# Side-chain swaps in an antibody Fv designed against a bacterial rhodanese domain-containing protein

The target was a bacterial rhodanese domain-containing protein.

Target sequence (residues cited without a prefix): MNILNWLPFGKVPEITVKQLNKTIDHVQILDVRTALEFRQSHIKGAINLPITQFNSAHIAKLNLDPTRPVVTICLSAHRSIPATRQLNKMNFNASQLQGGMREWWRRDQPCVKGD

Starting Fv (heavy chain H: and light chain L:, each numbered sequentially): VH: QVQLTESGPGLVAPSQSLSITCTVSGFSSISYFDHWVRQPPGKGLEWLVVIWPDGAADYNSALKSRLSISKDNSKSQVFLKMNSLQTDDTAMYYCARRDGRIYWGQGTTLTVSS VL: DIELTQSPATLSVTPGDSVSLSCRASQSIGDALHWYQQKSHESPRLLIKYTDTLESGIPSRFSGSGSGTDFTLSINSVETEDFGMYFCQQSYSDTYTFGGGTKLEIK

A model of the two together, with the target as the first chain:
């Protein structure tokens, strides 16, 4: 059993806020925070799938485009580690946002509310 | 224009607790976050705490056991509490808000003395 | 915690001189280094965010450079209003820290 793939530590591919902004129209953003966290403040166009519901069946229902990169978001880039691993195991090109939503806020990046 | 005003007790005895309030006027967005920073007389700046848009906080690691931050959005107020005060907690205490740019209060002086 | 070491502690110059202030981090912090000015009896004023980005309203004579562990604030042609304290600050870790400061004073 490869239980380490679900732990919120270790290395996964990352992109920075600067890199995400350069490619934002070309990526799919997957926010793995709780629905409450997402509704308070999130990146425009992001899809919410909380980490507690993050499995292949729920991912399949999102109809993600396998030819487009996926960027995973959590609060501080910990919960998005296992999500990024799962997506890459499913042959997506996934990276997490370095520093998560904390870094997005620190860099004064635009946010929206709601679903 | 955004204005921040700190208010606190001014003088406190050792071992007591500090409670300071930051009152913010003239502003709202959905993604601001707030800091507390202190400056002992004649010394540099020391960051204390941040409170994020979702209410989570991160604390100065050396002071974490003595600090707490909270906010009341309906009153546009941010609160700092510090326990077990000692004379070396004497400083100017500032609040600051980041929302597109950073806004600072003018600070309030705390003196810890018997 | 990430330690920031500023040098020199004091820099004495004549208005019109160009100067550079140094900040060194105890570990790599990417670009997450910011510069503040503080004049006597005033609140801190953010000059530069994220190494090289001027905060709104800051004169273009201020500039920042560096990466990783070594960062520089440059002031091209110092004005009389520029004298005061300068602090660097990192936001790379969850526990922010400031440097000890550089005093810019008139020669």
């Amino acid at each position: 059993m490869n239980i380490l793939n679900w732990l919120p530590f270790g290395k996964v591919p990352e992109i920075t806020v600067k890199q995400l902004n350069k490619t934002i129209d070309h990526v799919q953003i997957l926010d793995v925070r709780t629905a409450l966290e997402f509704r308070q403040s999130h990146i425009k166009g992001a899809i919410n799938l909380p980490i507690t519901q993050f499995n292949s069946a729920h991912i399949a229902k999102l109809n993600l485009d396998p030819t487009r990169p996926v960027v995973t978001i959590c609060l501080s880039a910990h919960r998005s580690i296992p999500a990024t691993r799962q997506l890459n195991k499913m042959n997506f090109n996934a990276s997490q946002l370095q520093g998560g939503m904390r870094e997005w806020w620190r860099r004064d990046q635009p946010c929206v509310k709601g679903d | 224009q955004v204005q921040l005003t700190e208010s606190g007790p001014g003088l406190v005895a050792p071992s007591q607790s500090l409670s300071i309030t930051c009152t913010v006027s003239g502003f709202s967005s959905i993604s601001y976050f707030d800091h507390w920073v202190r400056q002992p007389p004649g010394k540099g700046l020391e960051w204390l705490v941040v409170i994020w848009p979702d209410g989570a906080a991160d604390y100065n690691s050396a002071l974490k056991s003595r600090l707490s931050i909270s906010k009341d959005n309906s009153k546009s107020q941010v609160f700092l509490k510090m326990n077990s005060l000692q004379t070396d907690d004497t400083a100017m205490y500032y609040c600051a808000r980041r929302d597109g740019r950073i806004y600072w209060g003018q600070g309030t002086t705390l003196t810890v003395s018997s | 915690d990430i330690e920031l070491t500023q040098s020199p502690a004091t820099l004495s110059v004549t208005p019109g001189d160009s100067v550079s202030l140094s900040c060194r981090a105890s570990q790599s912090i990417g670009d997450a280094l910011h510069w503040y000015q503080q004049k006597s009896h005033e609140s801190p004023r953010l000059l530069i965010k994220y190494t090289d980005t001027l905060e709104s309203g800051i004169p273009s004579r201020f500039s920042g450079s560096g990466s990783g562990t070594d960062f520089t604030l440059s002031i091209n042609s110092v004005e009389t209003e520029d004298f005061g304290m300068y602090f660097c600050q990192q936001s790379y870790s969850d526990t922010y820290t400031f440097g000890g400061g550089t005093k810019l004073e008139i020669k």

All structures and binding outcomes below came from computation rather than experiment.

## Round 1

H:D54N + L:A32S was far inferior by the score to the starting design, which remained the reference. H:D54, in CDR-H2, had rested against target W105 near the like-charged E37, while L:A32, in CDR-L1, had no stable contact. An amide might have been expected to ease that repulsion, but the variant could not be placed reliably on the target, and the contacts offered no explanation.

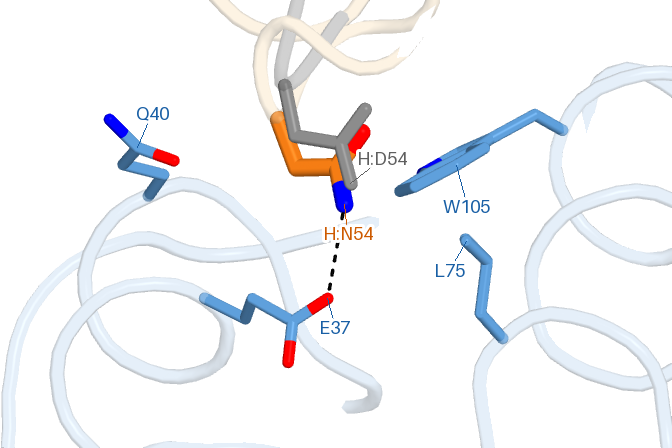
H:D54N is shown with target E37, Q40, L75 and W105 (old side chain gray, new side chain orange, target residues blue). Here and below, any dashes link polar atoms that lie close in one sampled model; the description keeps to bonds found in a majority of the models.

## Round 2

H:A56D + H:D99G outperformed the reference in silico and replaced it. Neither original residue had engaged the target steadily. H:D56 now formed a salt bridge with R102, and in CDR-H3, H:G99 grazed D108, against which H:R98 also settled. The H:G100 backbone gained a hydrogen bond to D108, whereas L:K49 lost its salt bridge there and H:I30 left V112 and K113. Adding an acid near R102 and removing one near D108 both plausibly improved the charge match.

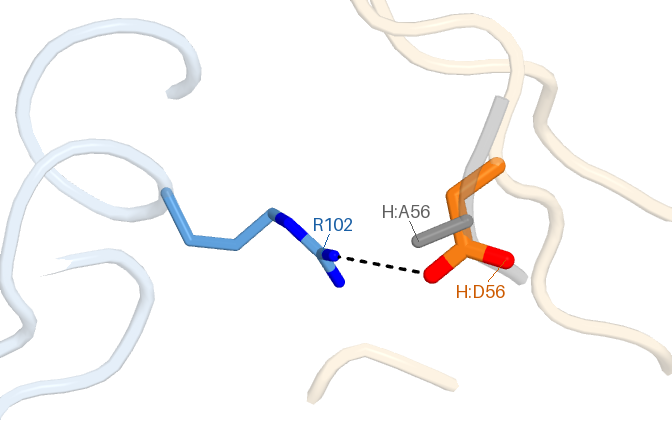
H:A56D is shown beside target R102.

## Round 3

The calculation strongly disfavored H:W52D + H:D54L + L:D31Y. In the reference, H:W52 lay across R102, W105 and R106, H:D54 touched W105, and L:D31 paired with R107. No dependable binding geometry emerged for the variant. Losing the broad indole surface or the charge partner of R107 could each have contributed.

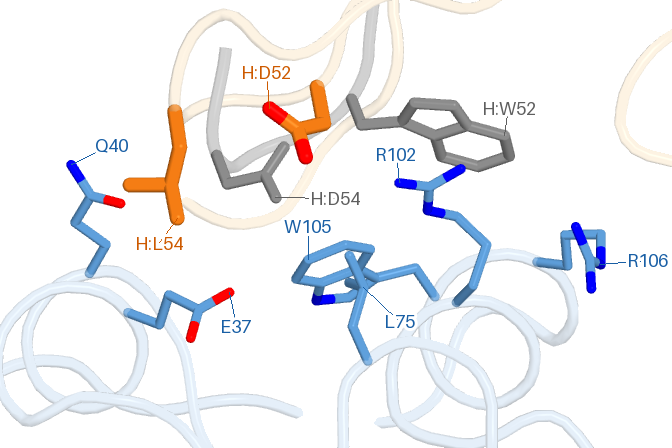
H:W52D and H:D54L are overlaid on the reference pose, with target E37, R102, W105 and R106 among the residues drawn.

## Round 4

H:F33S + H:D54I underperformed by a wide margin in silico. The H:F33 ring in CDR-H1 had leaned on W105 and R106, whereas serine made no lasting contact. H:I54 kept the W105 contact of the aspartate and also reached E37 and Q40. The likely costs were less nonpolar cover for W105 from H:33 and a hydrophobic group placed against polar side chains.

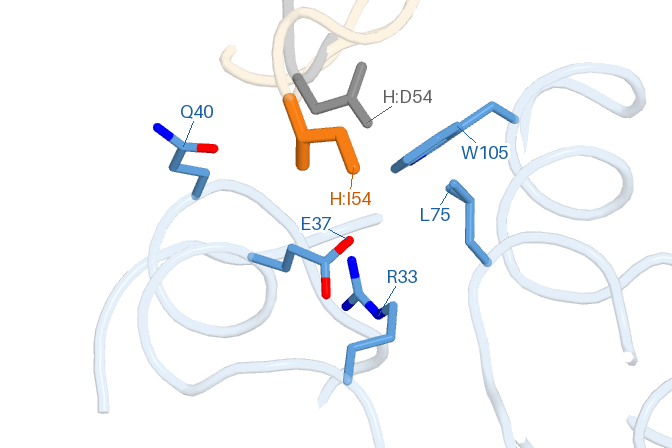
H:D54I is shown among target R33, E37, Q40, L75 and W105.

## Round 5

By the score, H:S31W + H:D58N was greatly inferior. H:S31 had brushed Q109 and C111, and H:D58 had formed a salt bridge with R102. The variant's position on the target was uncertain. Tryptophan may have been too large for the serine's site, and asparagine lacked the charge that complemented R102.

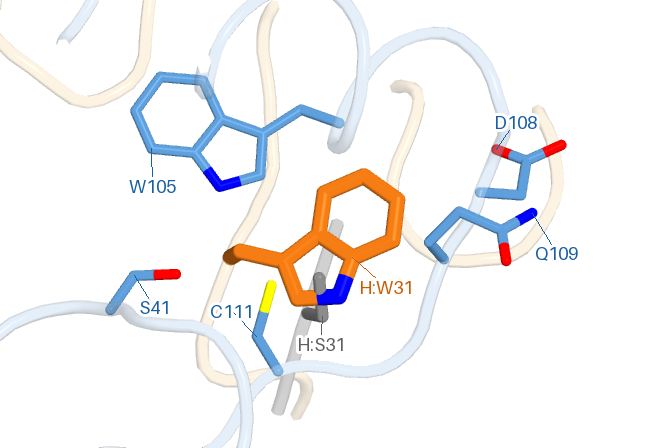
H:S31W is shown with target S41, W105, D108, Q109 and C111.

## Round 6

H:F33N + H:P53Y + L:Y96D was heavily disfavored by the calculation. H:F33 had contacted W105 and R106, H:P53 had sat against W105, and L:Y96, in CDR-L3, had just reached R106. Without a trustworthy model of the new complex, disruption of the ring-rich surface around W105 and R106 was only a plausible cause.

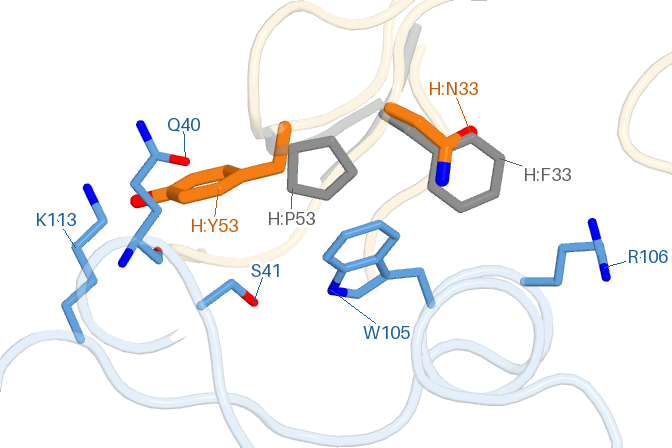
H:P53Y and H:F33N are superimposed on the reference pose beside target Q40, S41, W105, R106 and K113.

## Round 7

H:G55D + L:Y96F was superior by the score and became the reference. H:D55 lightly touched Q40, where glycine had made no steady contact. L:F96 rested against R106, which tyrosine had only skimmed, and H:I30 regained V112. Removing the hydroxyl may have let the ring sit better against the arginine, while the added acid may have suited this arginine-rich site. Neither swap was tested alone.

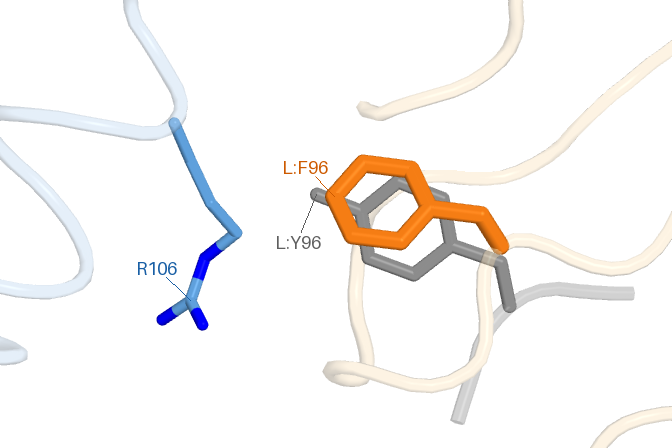
L:Y96F is shown next to target R106.

## Round 8

In silico, H:I30T + H:G100L underperformed the reference. Threonine traded the isoleucine's nonpolar contact with V112 for a hydrogen bond to the C111 backbone. H:S31 moved its hydrogen bond from the backbone of Q109 to that of C111 and also met P110. H:L100 lost the glycine's backbone hydrogen bond to D108 and found no other partner. The gains in CDR-H1 apparently did not repay these losses.

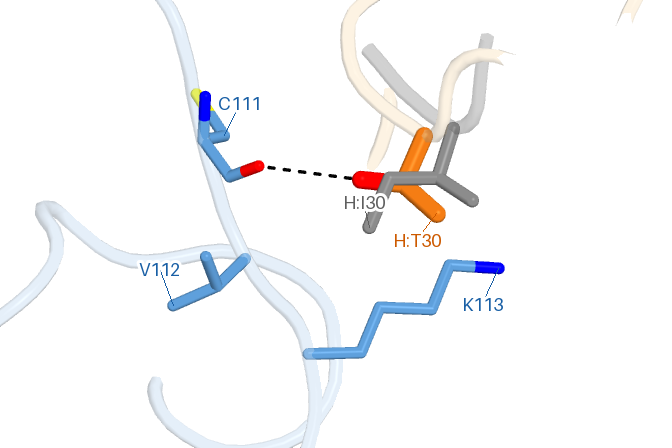
H:I30T is shown with target C111, V112 and K113.

## Round 9

H:D54S + H:G100A + L:Y50K proved far inferior by the score. H:D54 had touched W105, and the H:G100 backbone had bonded to D108. L:Y50, in CDR-L2, had lain along R107 while hydrogen-bonding to the R106 backbone. The variant yielded no reliable complex. A lysine facing these arginines was a plausible liability, though its effect could not be separated from the others.

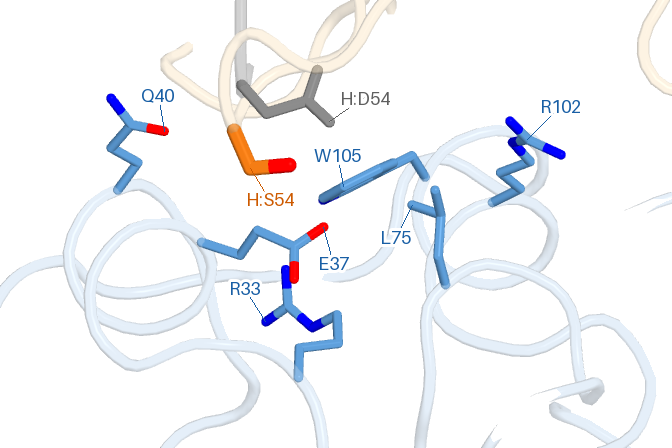
H:D54S is shown among target R33, E37, Q40, L75, R102 and W105.

## Round 10

The calculation favored H:F33L + H:D54N + L:A32S, and this variant became the reference. Leucine kept the phenylalanine's contact with W105 but not with R106, H:N54 stayed against W105, and L:S32 newly grazed R107. H:S31 hydrogen-bonded to S41 instead of the Q109 backbone.

H:D54N + L:A32S had been strongly disfavored in round 1, so its effect seemed to depend on context. The difference could have come from H:F33L, from the swaps retained in rounds 2 and 7, or from both.

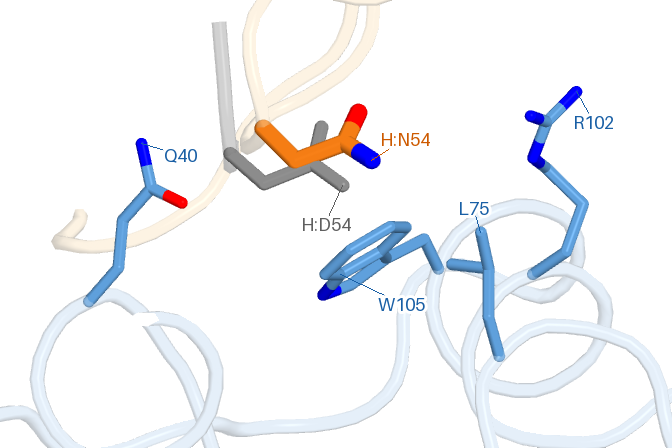
H:D54N is shown with target Q40, L75, R102 and W105.

## Round 11

H:S29G + H:A57I + L:F96Y was about level with the reference by the score and was not carried forward. Neither heavy-chain position engaged the target steadily before or after. Tyrosine loosened the phenylalanine's contact with R106 at no evident net cost, which cautioned against crediting round 7 to L:Y96F alone.

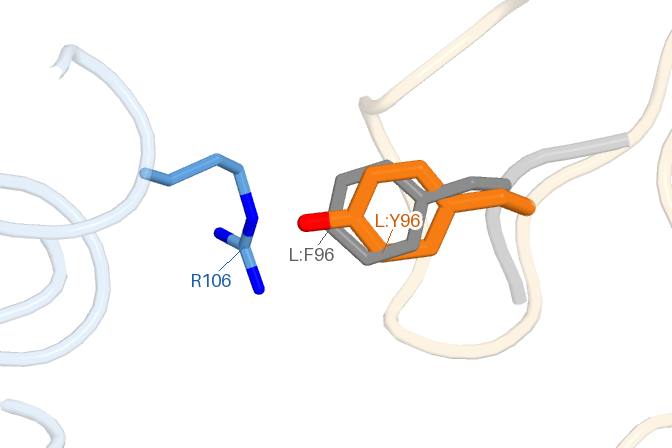
L:F96Y is shown beside target R106.

## Round 12

H:W52E + H:G100R + L:S91N underperformed severely in silico. H:E52 still touched W105 and replaced the indole's contacts with R102 and R106 by salt bridges. H:R100 lost the backbone hydrogen bond to D108 and merely brushed D108 and P110. L:N91 exchanged the serine's close fit against R106 for a backbone hydrogen bond. The new charge pairs apparently could not make up for the lost aromatic surface, the altered CDR-H3, or both.

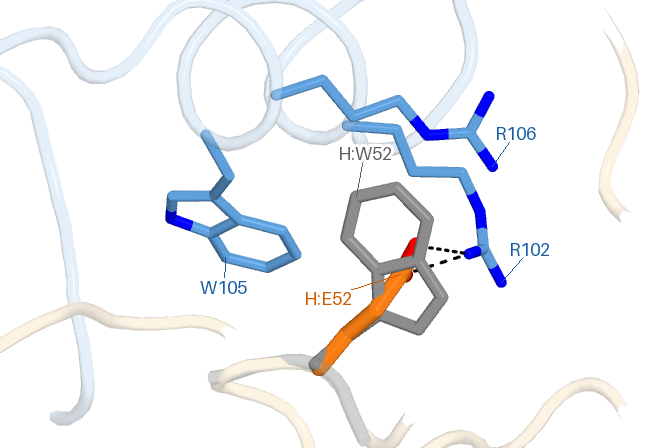
H:W52E is shown with target R102, W105 and R106.

## Round 13

H:S31I + L:Y50V was strongly disfavored by the calculation. Isoleucine lay against S41 and C111 but could not reproduce the serine's hydrogen bond to S41. Valine lost the tyrosine's bond to the R106 backbone and scarcely reached R107. The salt bridge from H:R98 to D108 also disappeared. Each swap removed a hydrogen-bonding hydroxyl, a likely part of the penalty.

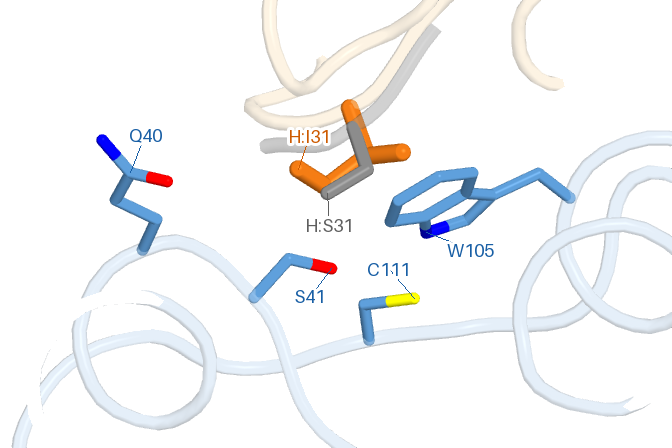
H:S31I is shown among target Q40, S41, W105 and C111.

## Round 14

By the score, H:G100V + L:F96W was far inferior. H:V100 retained only a glancing contact with D108 in place of the backbone hydrogen bond. L:W96 did not keep the phenylalanine's contact with R106, and H:W52 lost hold of R106 too. The branched valine may have restricted the loop, and the larger ring may have disturbed the fit around the arginine.

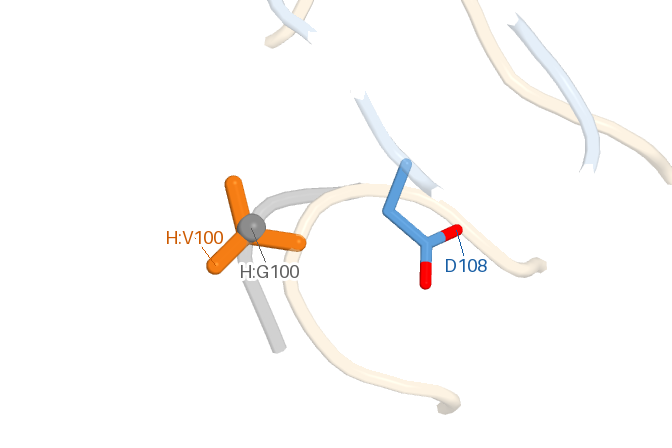
H:G100V is shown next to target D108.

## Round 15

The calculation disfavored L:S91L + L:F96Y. L:L91 lay against R106, as serine had, and added a backbone hydrogen bond to it. L:Y96 hydrogen-bonded to R106 in place of the ring contact. These contacts did not explain the decline. Because L:F96Y had been tolerated in round 11, the bulkier leucine was the likelier cause, although it was not isolated.

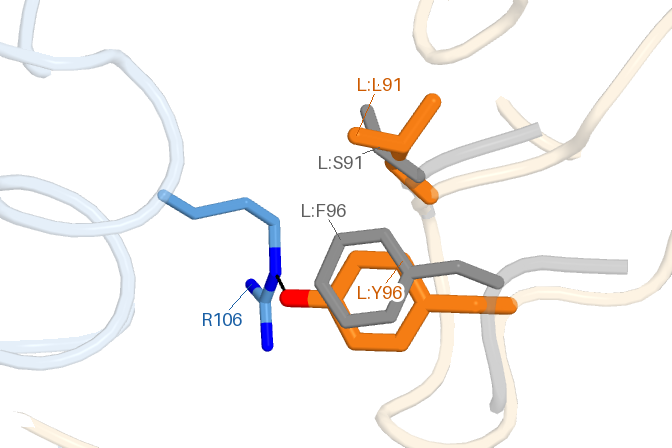
L:S91L and L:F96Y are shown with target R106.

## Round 16

H:N54I + H:G100H underperformed in silico. Isoleucine extended the asparagine's W105 contact to E37, Q40 and L75, and L:D94 settled against R102. However, H:H100 only skimmed D108, which lost both the backbone hydrogen bond and its salt bridge with H:R98. The looser hold on D108 may have outweighed any benefit of the wider contact.

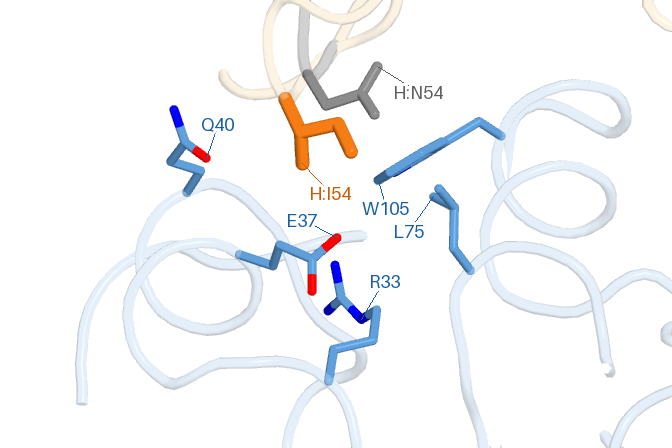
H:N54I is shown among target R33, E37, Q40, L75 and W105.

## Final design

The best design was the reference from round 10, which was far superior to the start by the score and had a confidently predicted interface. It carried H:F33L + H:D54N + H:G55D + H:A56D + H:D99G + L:A32S + L:Y96F.

Final Fv: VH: QVQLTESGPGLVAPSQSLSITCTVSGFSSISYLDHWVRQPPGKGLEWLVVIWPNDDADYNSALKSRLSISKDNSKSQVFLKMNSLQTDDTAMYYCARRGGRIYWGQGTTLTVSS VL: DIELTQSPATLSVTPGDSVSLSCRASQSIGDSLHWYQQKSHESPRLLIKYTDTLESGIPSRFSGSGSGTDFTLSINSVETEDFGMYFCQQSYSDTFTFGGGTKLEIK

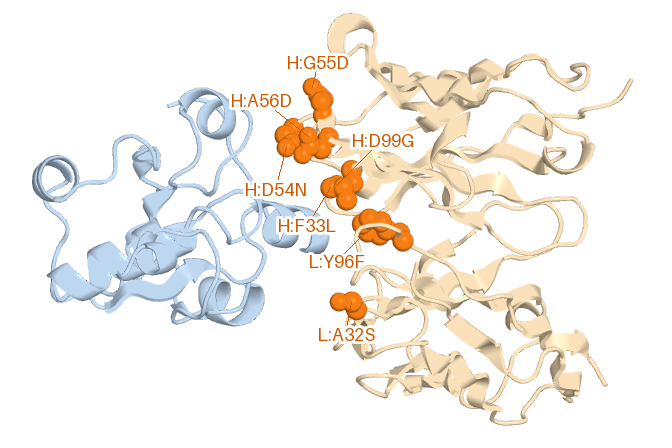
The final complex is shown with the target pale blue, the binder pale orange and side chains that differ from the start as orange spheres.

## What the predictions favored

The predictions favored acids facing the target's helical arginines: H:D56 and H:D58 at R102, L:D94 at R102 and R106, and L:D31 at R107. These accompanied a largely aromatic and nonpolar surface, with H:W52 spanning R102, W105 and R106, H:L33 and H:P53 against W105, L:F96 against R106, and L:Y50 along R107. The polar H:N54 also bordered W105. Target D108 was best served by the basic H:R98 and the backbone of H:G100, with glycine at H:99. Small serines suited H:31, beside S41, and L:91, beside R106, while the nonpolar H:I30 covered V112 and K113.

The calculation disfavored variants with an acid at H:52, a polar residue at H:33, an aliphatic residue at H:54, any tested replacement of H:G100, larger residues at H:31 or L:91, no ring at L:50, or tryptophan or aspartate at L:96. Since swaps always came in groups, these position-specific preferences remained inferences. Overall, the predictions favored matching the site's charges while preserving the aromatic contacts and the bonds to D108, over simply adding contacts.